Scientist: The target is thioredoxin from Eubacteriales: MILDILETNYDKYVINNKDLIILDFGATNCGPCKILDKTLEEIEDKNKNIIIGKVNIEHSPSIAIKYGVMSVPTIVILKENKVIQKISGLKDKEFIEKLINNS

The starting nanobody is: QVQLVQSGGGLVQAGGSLRLSCAASVRSFRIVITGWYRQAPGKQRELVADIYSSGITRYADSGKGRFTISRDNAKNTVYLQMNRLKPEDTAVYYCHALLLGDNYRFAWGQGTQVTVSS

Predicted starting complex, target first:
């Protein structure tokens, strides 16, 4: 189950966490975002050690701005509080799994 | 095509006031959110205030009670009235918009310097 990341809980789930984190930037009216969300849910179900958080850019624009997100969908992969990948556009499951496994 | 053009800013003594303006030139986009961020030397860019298409406003604590965001929909212009300015308000101020056309996009103005002397 993907967490909703808000400006109010961002520190708790992202800053205070050294594990591999995927931030999924999306919006309410975004078809490709919905497709990516389903892909990320499948990855999370198979990978218990990965935190996946959804950031709605309409609700939490300051988080998107922090990572230089210019469009949706975009994922940002963090490890030890550092950005290791930023990927714009829809990507399939195999592409994302390869990035996770090589991290 | 999107362009955000800022005006206002400059040097003012502590206790003074400034009004910042940001005119949006947008075609085929609706403005979902618009507002202001600022960045002081050596600091991260931070929210100052924004306003949603619904009319809901948000203010950062640092300017609450002193700053007012408003919008003129006919001119596609957002304003930030800054009163009782402090040296701590010295920063580059950037107007910002979240736009919706075929997809969502962010846009930024060029930035304007606000300097508050003691």
């Amino acid at each position: 189950m993907i967490l909703d990341i808000l400006e109010t809980n961002y520190d708790k789930y992202v800053i205070n966490n050294k594990d591999l984190i995927i931030l999924d930037f999306g919006a309410t009216n975004c078809g490709p975002c919905k497709i990516l969300d389903k892909t990320l849910e499948e990855i999370e179900d198979k990978n218990k050690n990965i935190i996946i958080g959804k950031v709605n850019i309409e609700h939490s624009p300051s988080i998107a701005i922090k990572y230089g997100v210019m469009s949706v969908p975009t994922i940002v992969i963090l490890k030890e509080n550092k950005v290791i990948q930023k990927i714009s556009g829809l990507k399939d499951k195999e592409f994302i799994e390869k990035l996770i496994n090589n991290s | 095509q999107v362009q955000l053009v800022q005006s206002g800013g400059g040097l003012v003594q502590a206790g003074g006031s400034l009004r910042l303006s940001c005119a949006a030139s947008v075609r085929s986009f609706r403005i979902v959110i618009t507002g202001w961020y600022r960045q002081a030397p050596g600091k991260q860019r931070e929210l100052v205030a924004d306003i949603y298409s619904s009319g809901i406003t948000r203010y950062a604590d640092s300017g609450k009670g002193r700053f007012t965001i408003s919008r003129d929909n006919a001119k596609n212009t957002v304003y930030l009235q800054m009163n009782r300015l402090k040296p701590e308000d010295t920063a580059v101020y950037y107007c910002h918009a979240l736009l919706l056309g075929d997809n969502y996009r962010f846009a930024w103005g060029q930035g304007t310097q606000v300097t508050v002397s003691s």

How does it sit?

Colleague: Every structure and binding effect here is a computed prediction, not a measurement. Numbering runs sequentially along each chain, without an antibody scheme. In the binder's CDR3, Leu98 lies against target Ile57 and Glu58, while Tyr104 and Phe106 cover a patch including Ala27, Ile57, Pro61, Met70 and Val72. CDR1's Ile33 meets target Glu58 and Pro61. In CDR2, Tyr52 hydrogen-bonds to the target's Glu58 backbone, and Arg58 forms a salt bridge with its Glu7. Framework Tyr37 and Trp108 rest on target Ile65.

Scientist: What does R58S+L98I do?

Colleague: It is expected to hurt badly, and the mutant has no reliable placement on the target. Serine cannot form the salt bridge to target Glu7, and isoleucine's earlier branch may fit differently against target Ile57 and Glu58. Either could be responsible.

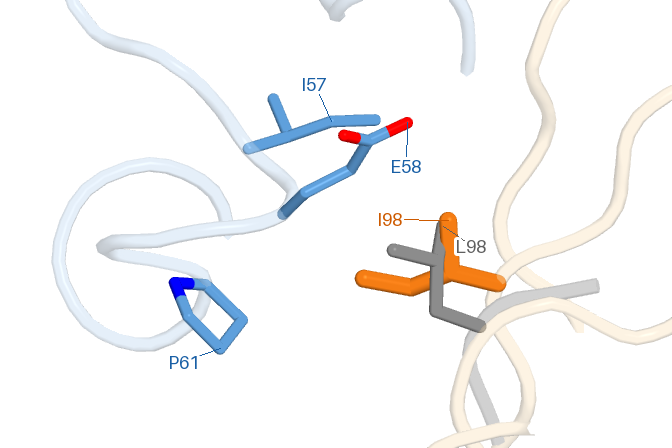
L98I near target Ile57, Glu58 and Pro61, with the old side chain gray, the new one orange and target residues blue. The close-ups each come from a single predicted structure, whose polar contacts are dashed; the discussion ignores those that don't recur across predictions.

Scientist: And Y52R+I56T+D102E+N103E?

Colleague: That set is expected to help, and becomes the incumbent. Arg52 keeps the hydrogen bond to the target's Glu58 backbone, and its positive charge may suit that acidic neighbourhood. Binder positions 56 and 102 make no lasting contact before or after, and Glu103 loses asparagine's bond to the target's Val72 backbone. No substitution can be credited alone.

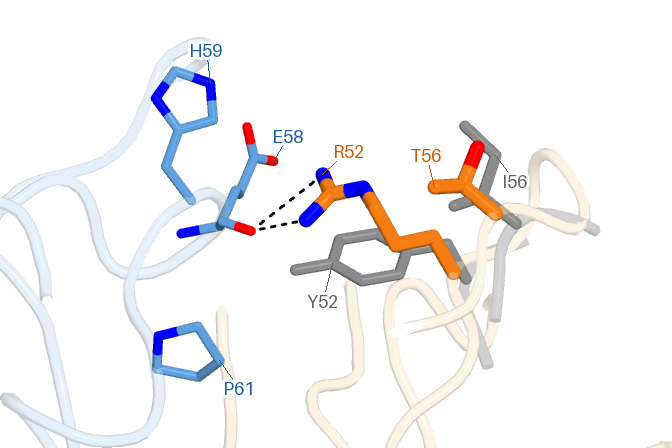
Y52R and I56T, with target Glu58, His59 and Pro61.

Scientist: What about I33F+R52Y?

Colleague: Predicted binding is hurt severely, with no dependable pose. Tyr52 was accommodated in the starting design, so I suspect Phe33, whose ring may be too bulky where isoleucine met target Glu58 and Pro61.

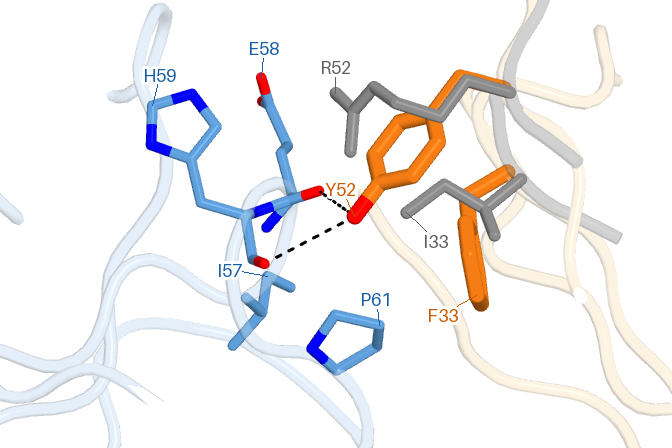
R52Y and I33F beside target Ile57, Glu58, His59 and Pro61.

Scientist: How does R58E+Y104E fare?

Colleague: It should hurt greatly, and the complex becomes uncertain. The binder's Tyr104 covered target Ala27, Ile57 and Val72 and hydrogen-bonded to Asn29 and Glu58. Both new glutamates could face like charges, at target Glu7 and Glu58.

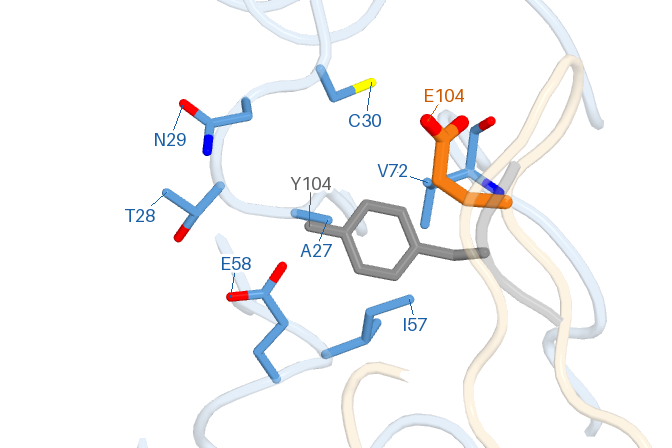
Y104E among target Ala27, Asn29, Ile57, Glu58 and Val72.

Scientist: And D50P+R58N?

Colleague: Expect it to hurt a lot; no convincing pose emerges. The binder's Asp50 only grazed target Pro61, but proline could distort the strand there. Asparagine also gives up the salt bridge, so the causes are entangled.

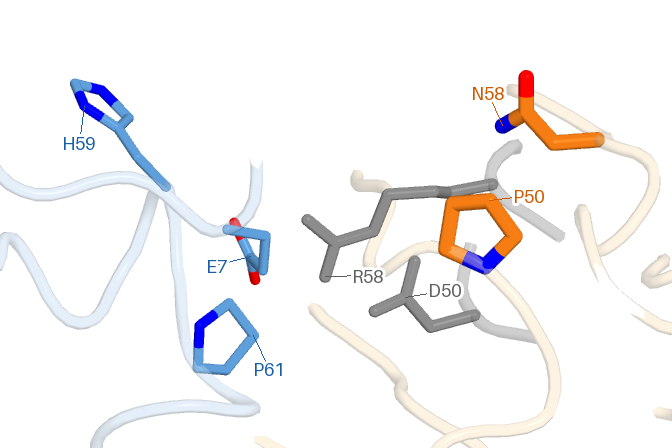
R58N and D50P laid onto the earlier design's pose, with target Glu7, His59 and Pro61.

Scientist: What happens with I33V+L98F+Y104N+F106Y?

Colleague: This mutant is expected to hurt heavily, and cannot be placed with confidence. The substitutions shrink, enlarge or add polarity to side chains that packed around target Ile57 and Pro61. I cannot separate their effects.

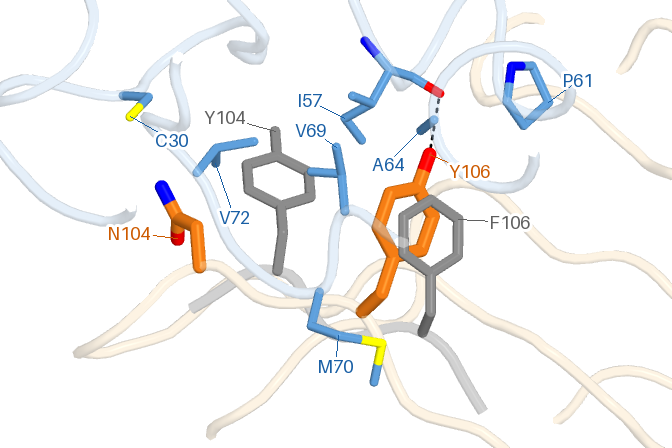
F106Y and Y104N near target Ile57, Pro61, Ala64, Met70 and Val72.

Scientist: How about R52L+Y104Q?

Colleague: It is predicted to hurt sharply, leaving the arrangement unresolved. Leucine's side chain cannot hydrogen-bond to the target's Glu58 backbone, and glutamine offers less nonpolar surface to target Ala27 and Val72 than tyrosine did.

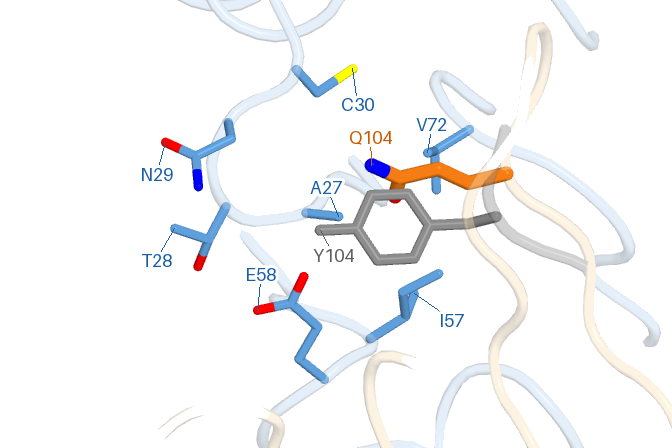
Y104Q with target Ala27, Asn29, Ile57, Glu58 and Val72.

Scientist: What does R58T+H96M do?

Colleague: It is expected to help greatly, and takes over as incumbent. Thr58 has no stable target contact, so the salt bridge to Glu7 proves dispensable here. Met96, in CDR3, touches target Ile65 as histidine did, and a flexible, nonpolar chain may suit that isoleucine better. The binder's Phe106 also loses contact with target Val69. These contacts don't explain so large a gain.

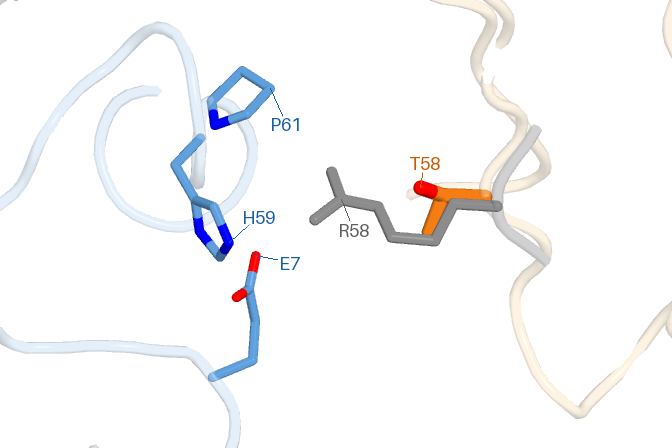
R58T with target Glu7, His59 and Pro61.

Scientist: And F29S+Y104I?

Colleague: The pair should help predicted binding, and is carried forward as the incumbent. Binder position 29, in CDR1, stays off the target. Ile104 gives up tyrosine's contacts with target Asn29, Ile57 and Glu58, but packs against Ala27, Cys30 and Val72 and forms a backbone-to-backbone hydrogen bond with Val72. The binder's Phe106 regains such a bond with target Met70, Arg105 meets target Ser71, and Trp108 reaches Met70. Perhaps CDR3 now lies closer along that stretch, though Ser29 could contribute indirectly.

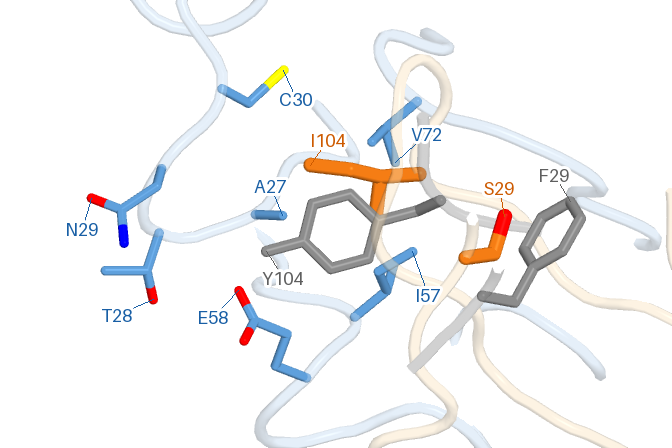
Y104I and F29S, with target Ala27, Asn29, Cys30, Glu58 and Val72.

Scientist: What about M96I+I104F+R105Y+F106Y?

Colleague: Together they are expected to hurt badly, and no trustworthy pose remains. The old residues lay against target Ile65 and the stretch from Met70 to Val72. Remodelling so much of CDR3 may disrupt its backbone pairing.

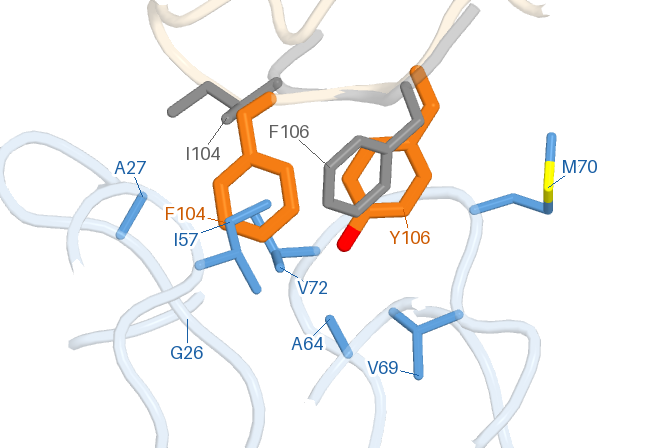
I104F and F106Y laid onto the earlier design's pose, near target Ala27, Ile57, Met70 and Val72.

Scientist: How does R52L+I104R fare?

Colleague: The prediction is that it hurts severely, with the docking left in doubt. The incumbent's Arg52 bonds to the backbones of target Glu58 and His59, which a leucine side chain cannot do. Arg104 also brings charge to a largely nonpolar spot.

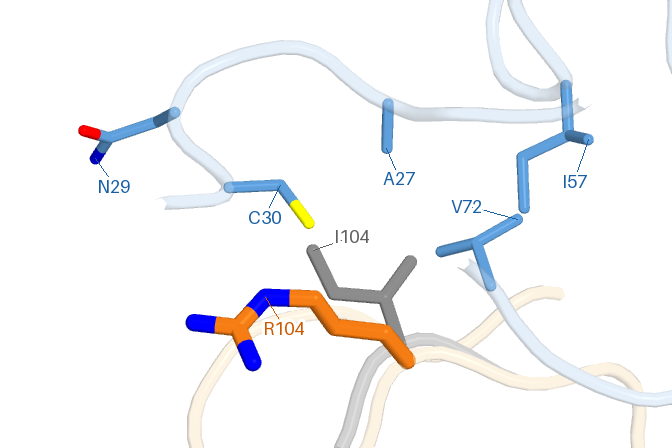
I104R beside target Ala27, Asn29, Cys30, Ile57 and Val72.

Scientist: And R52I+L98K+L100I+F106R?

Colleague: It should hurt greatly; the model finds no credible fit. Ile52 lacks a hydrogen-bonding side chain, and Lys98 and Arg106 put charges where nonpolar groups covered target Ile57. The binder's Leu100 only brushed target Glu58, making its replacement a weaker suspect.

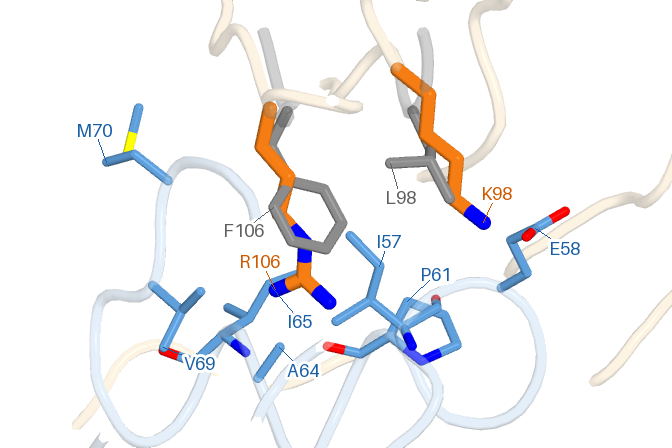
F106R and L98K laid onto the earlier design's pose, with target Ile57, Glu58, Pro61 and Met70.

Scientist: What does I33L+F106W do?

Colleague: Though conservative, it is expected to hurt a great deal, and the pose is unreliable. The binder's Phe106 nestles among target Ile57, Pro61, Ala64, Ile65 and Met70, where tryptophan may be too large. Leu33 also changes the shape presented to target Pro61.

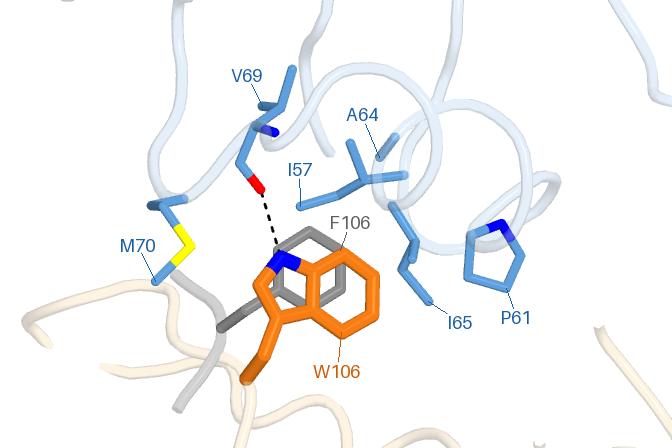
F106W among target Ile57, Pro61, Ala64, Ile65 and Met70.

Scientist: How about R105S+F106N?

Colleague: Modelled binding is hurt heavily, without a well-defined complex. Small, polar asparagine would probably leave phenylalanine's hydrophobic site underfilled, and serine may lose arginine's packing against target Ser71.

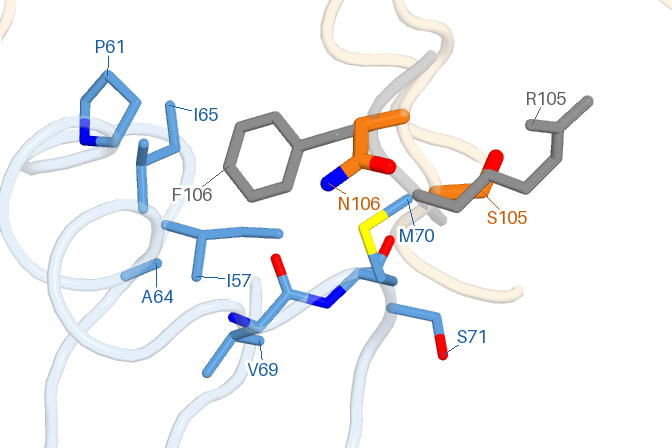
F106N and R105S laid onto the earlier design's pose, near target Ile57, Pro61, Met70 and Ser71.

Scientist: And I33M+I104R?

Colleague: This is expected to hurt, though not drastically. Arg104 keeps the packing against target Cys30 and Val72 and the backbone pairing, loses Ala27, and bonds to the Asn29 backbone. Met33 keeps target Pro61 but loses Glu58, which binder Leu100 now touches, and Met96 leaves target Ile65. Since Arg104 can be accommodated, Leu52 looks the likelier trouble in R52L+I104R.

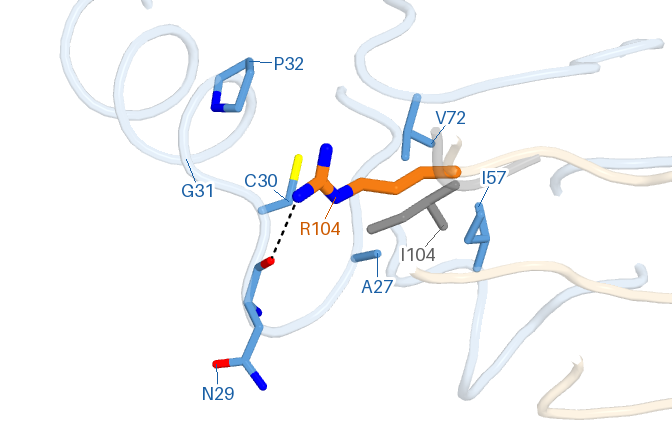
I104R with target Ala27, Asn29, Cys30, Pro32 and Val72.

Scientist: What happens with R52Y+F106Y?

Colleague: Expect it to hurt badly, with no settled placement. Tyr52 may not reproduce arginine's bonds to target Glu58 and His59, and Tyr106 could bury a hydroxyl among nonpolar residues. Every mutant with Tyr106 has fared poorly, but always alongside other substitutions.

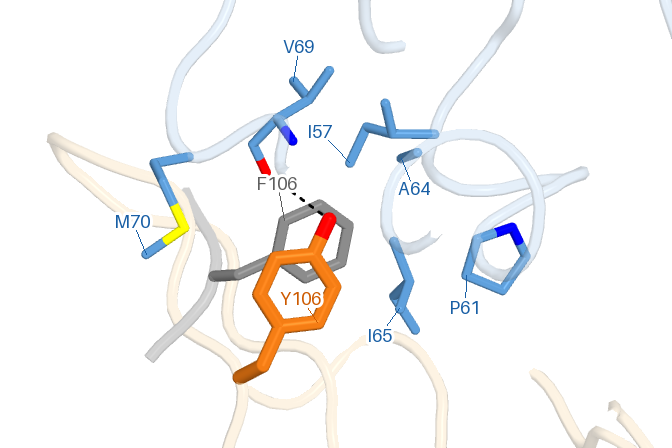
F106Y near target Ile57, Pro61, Ala64, Ile65 and Met70.

Scientist: What about L98V+I104M?

Colleague: It is predicted to hurt sharply, and the binding mode is unclear. Valine may fall short of target Ile57 and Glu58, while methionine may fit less snugly against target Ala27 and Val72. Staying hydrophobic does not seem sufficient.

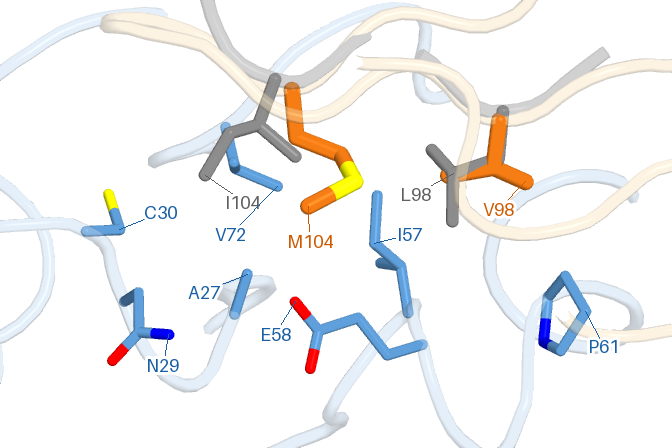
I104M and L98V, with target Ala27, Cys30, Ile57, Glu58 and Val72.

Scientist: And I104W+F106I?

Colleague: That is expected to hurt greatly, although a pose survives. Trp104 trades target Cys30 for Ile57 and Glu58, bonds to the Thr28 backbone and keeps the Val72 pairing. Ile106 retains the backbone bond to target Met70 but loses all of phenylalanine's packing, and binder Arg105 leaves target Ser71. The lost packing seems the likeliest cause.

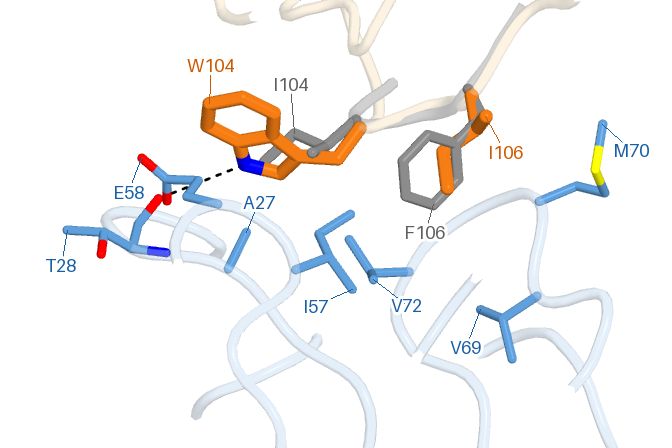
I104W and F106I beside target Ala27, Thr28, Ile57, Met70 and Val72.

Scientist: Which design comes out best?

Colleague: The incumbent carrying F29S+Y52R+I56T+R58T+H96M+D102E+N103E+Y104I. It has a confidently modelled interface and is expected to bind far better than the start.

Its sequence is: QVQLVQSGGGLVQAGGSLRLSCAASVRSSRIVITGWYRQAPGKQRELVADIRSSGTTTYADSGKGRFTISRDNAKNTVYLQMNRLKPEDTAVYYCMALLLGEEIRFAWGQGTQVTVSS

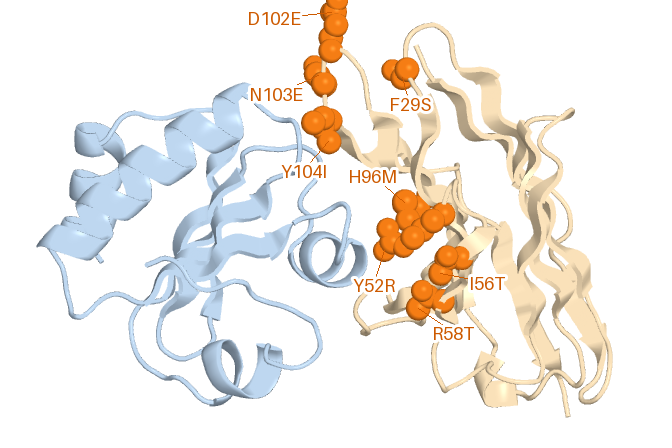
The final complex, with the target pale blue, the binder pale orange and side chains that differ from the start as orange spheres.

Scientist: So what does this target want?

Colleague: The predictions favor a CDR3 that pairs its backbone with target Met70 and Val72 and covers the adjacent hydrophobic surface. On the binder, that means phenylalanine at 106, a compact, nonpolar isoleucine at 104, and Met96, Tyr37 and Trp108 around target Ile65. Ile33 and Leu98 cover the region of target Ile57, Glu58 and Pro61, Arg105 rests on Ser71, and Arg52 donates hydrogen bonds to the Glu58 and His59 backbones. The salt bridge to target Glu7 is unnecessary.

They disfavor replacing binder Phe106, reshaping Ile33 or Leu98, putting an aliphatic side chain at 52, and placing charged or small polar groups at 104. Substitutions always came in groups, so each preference is an inference.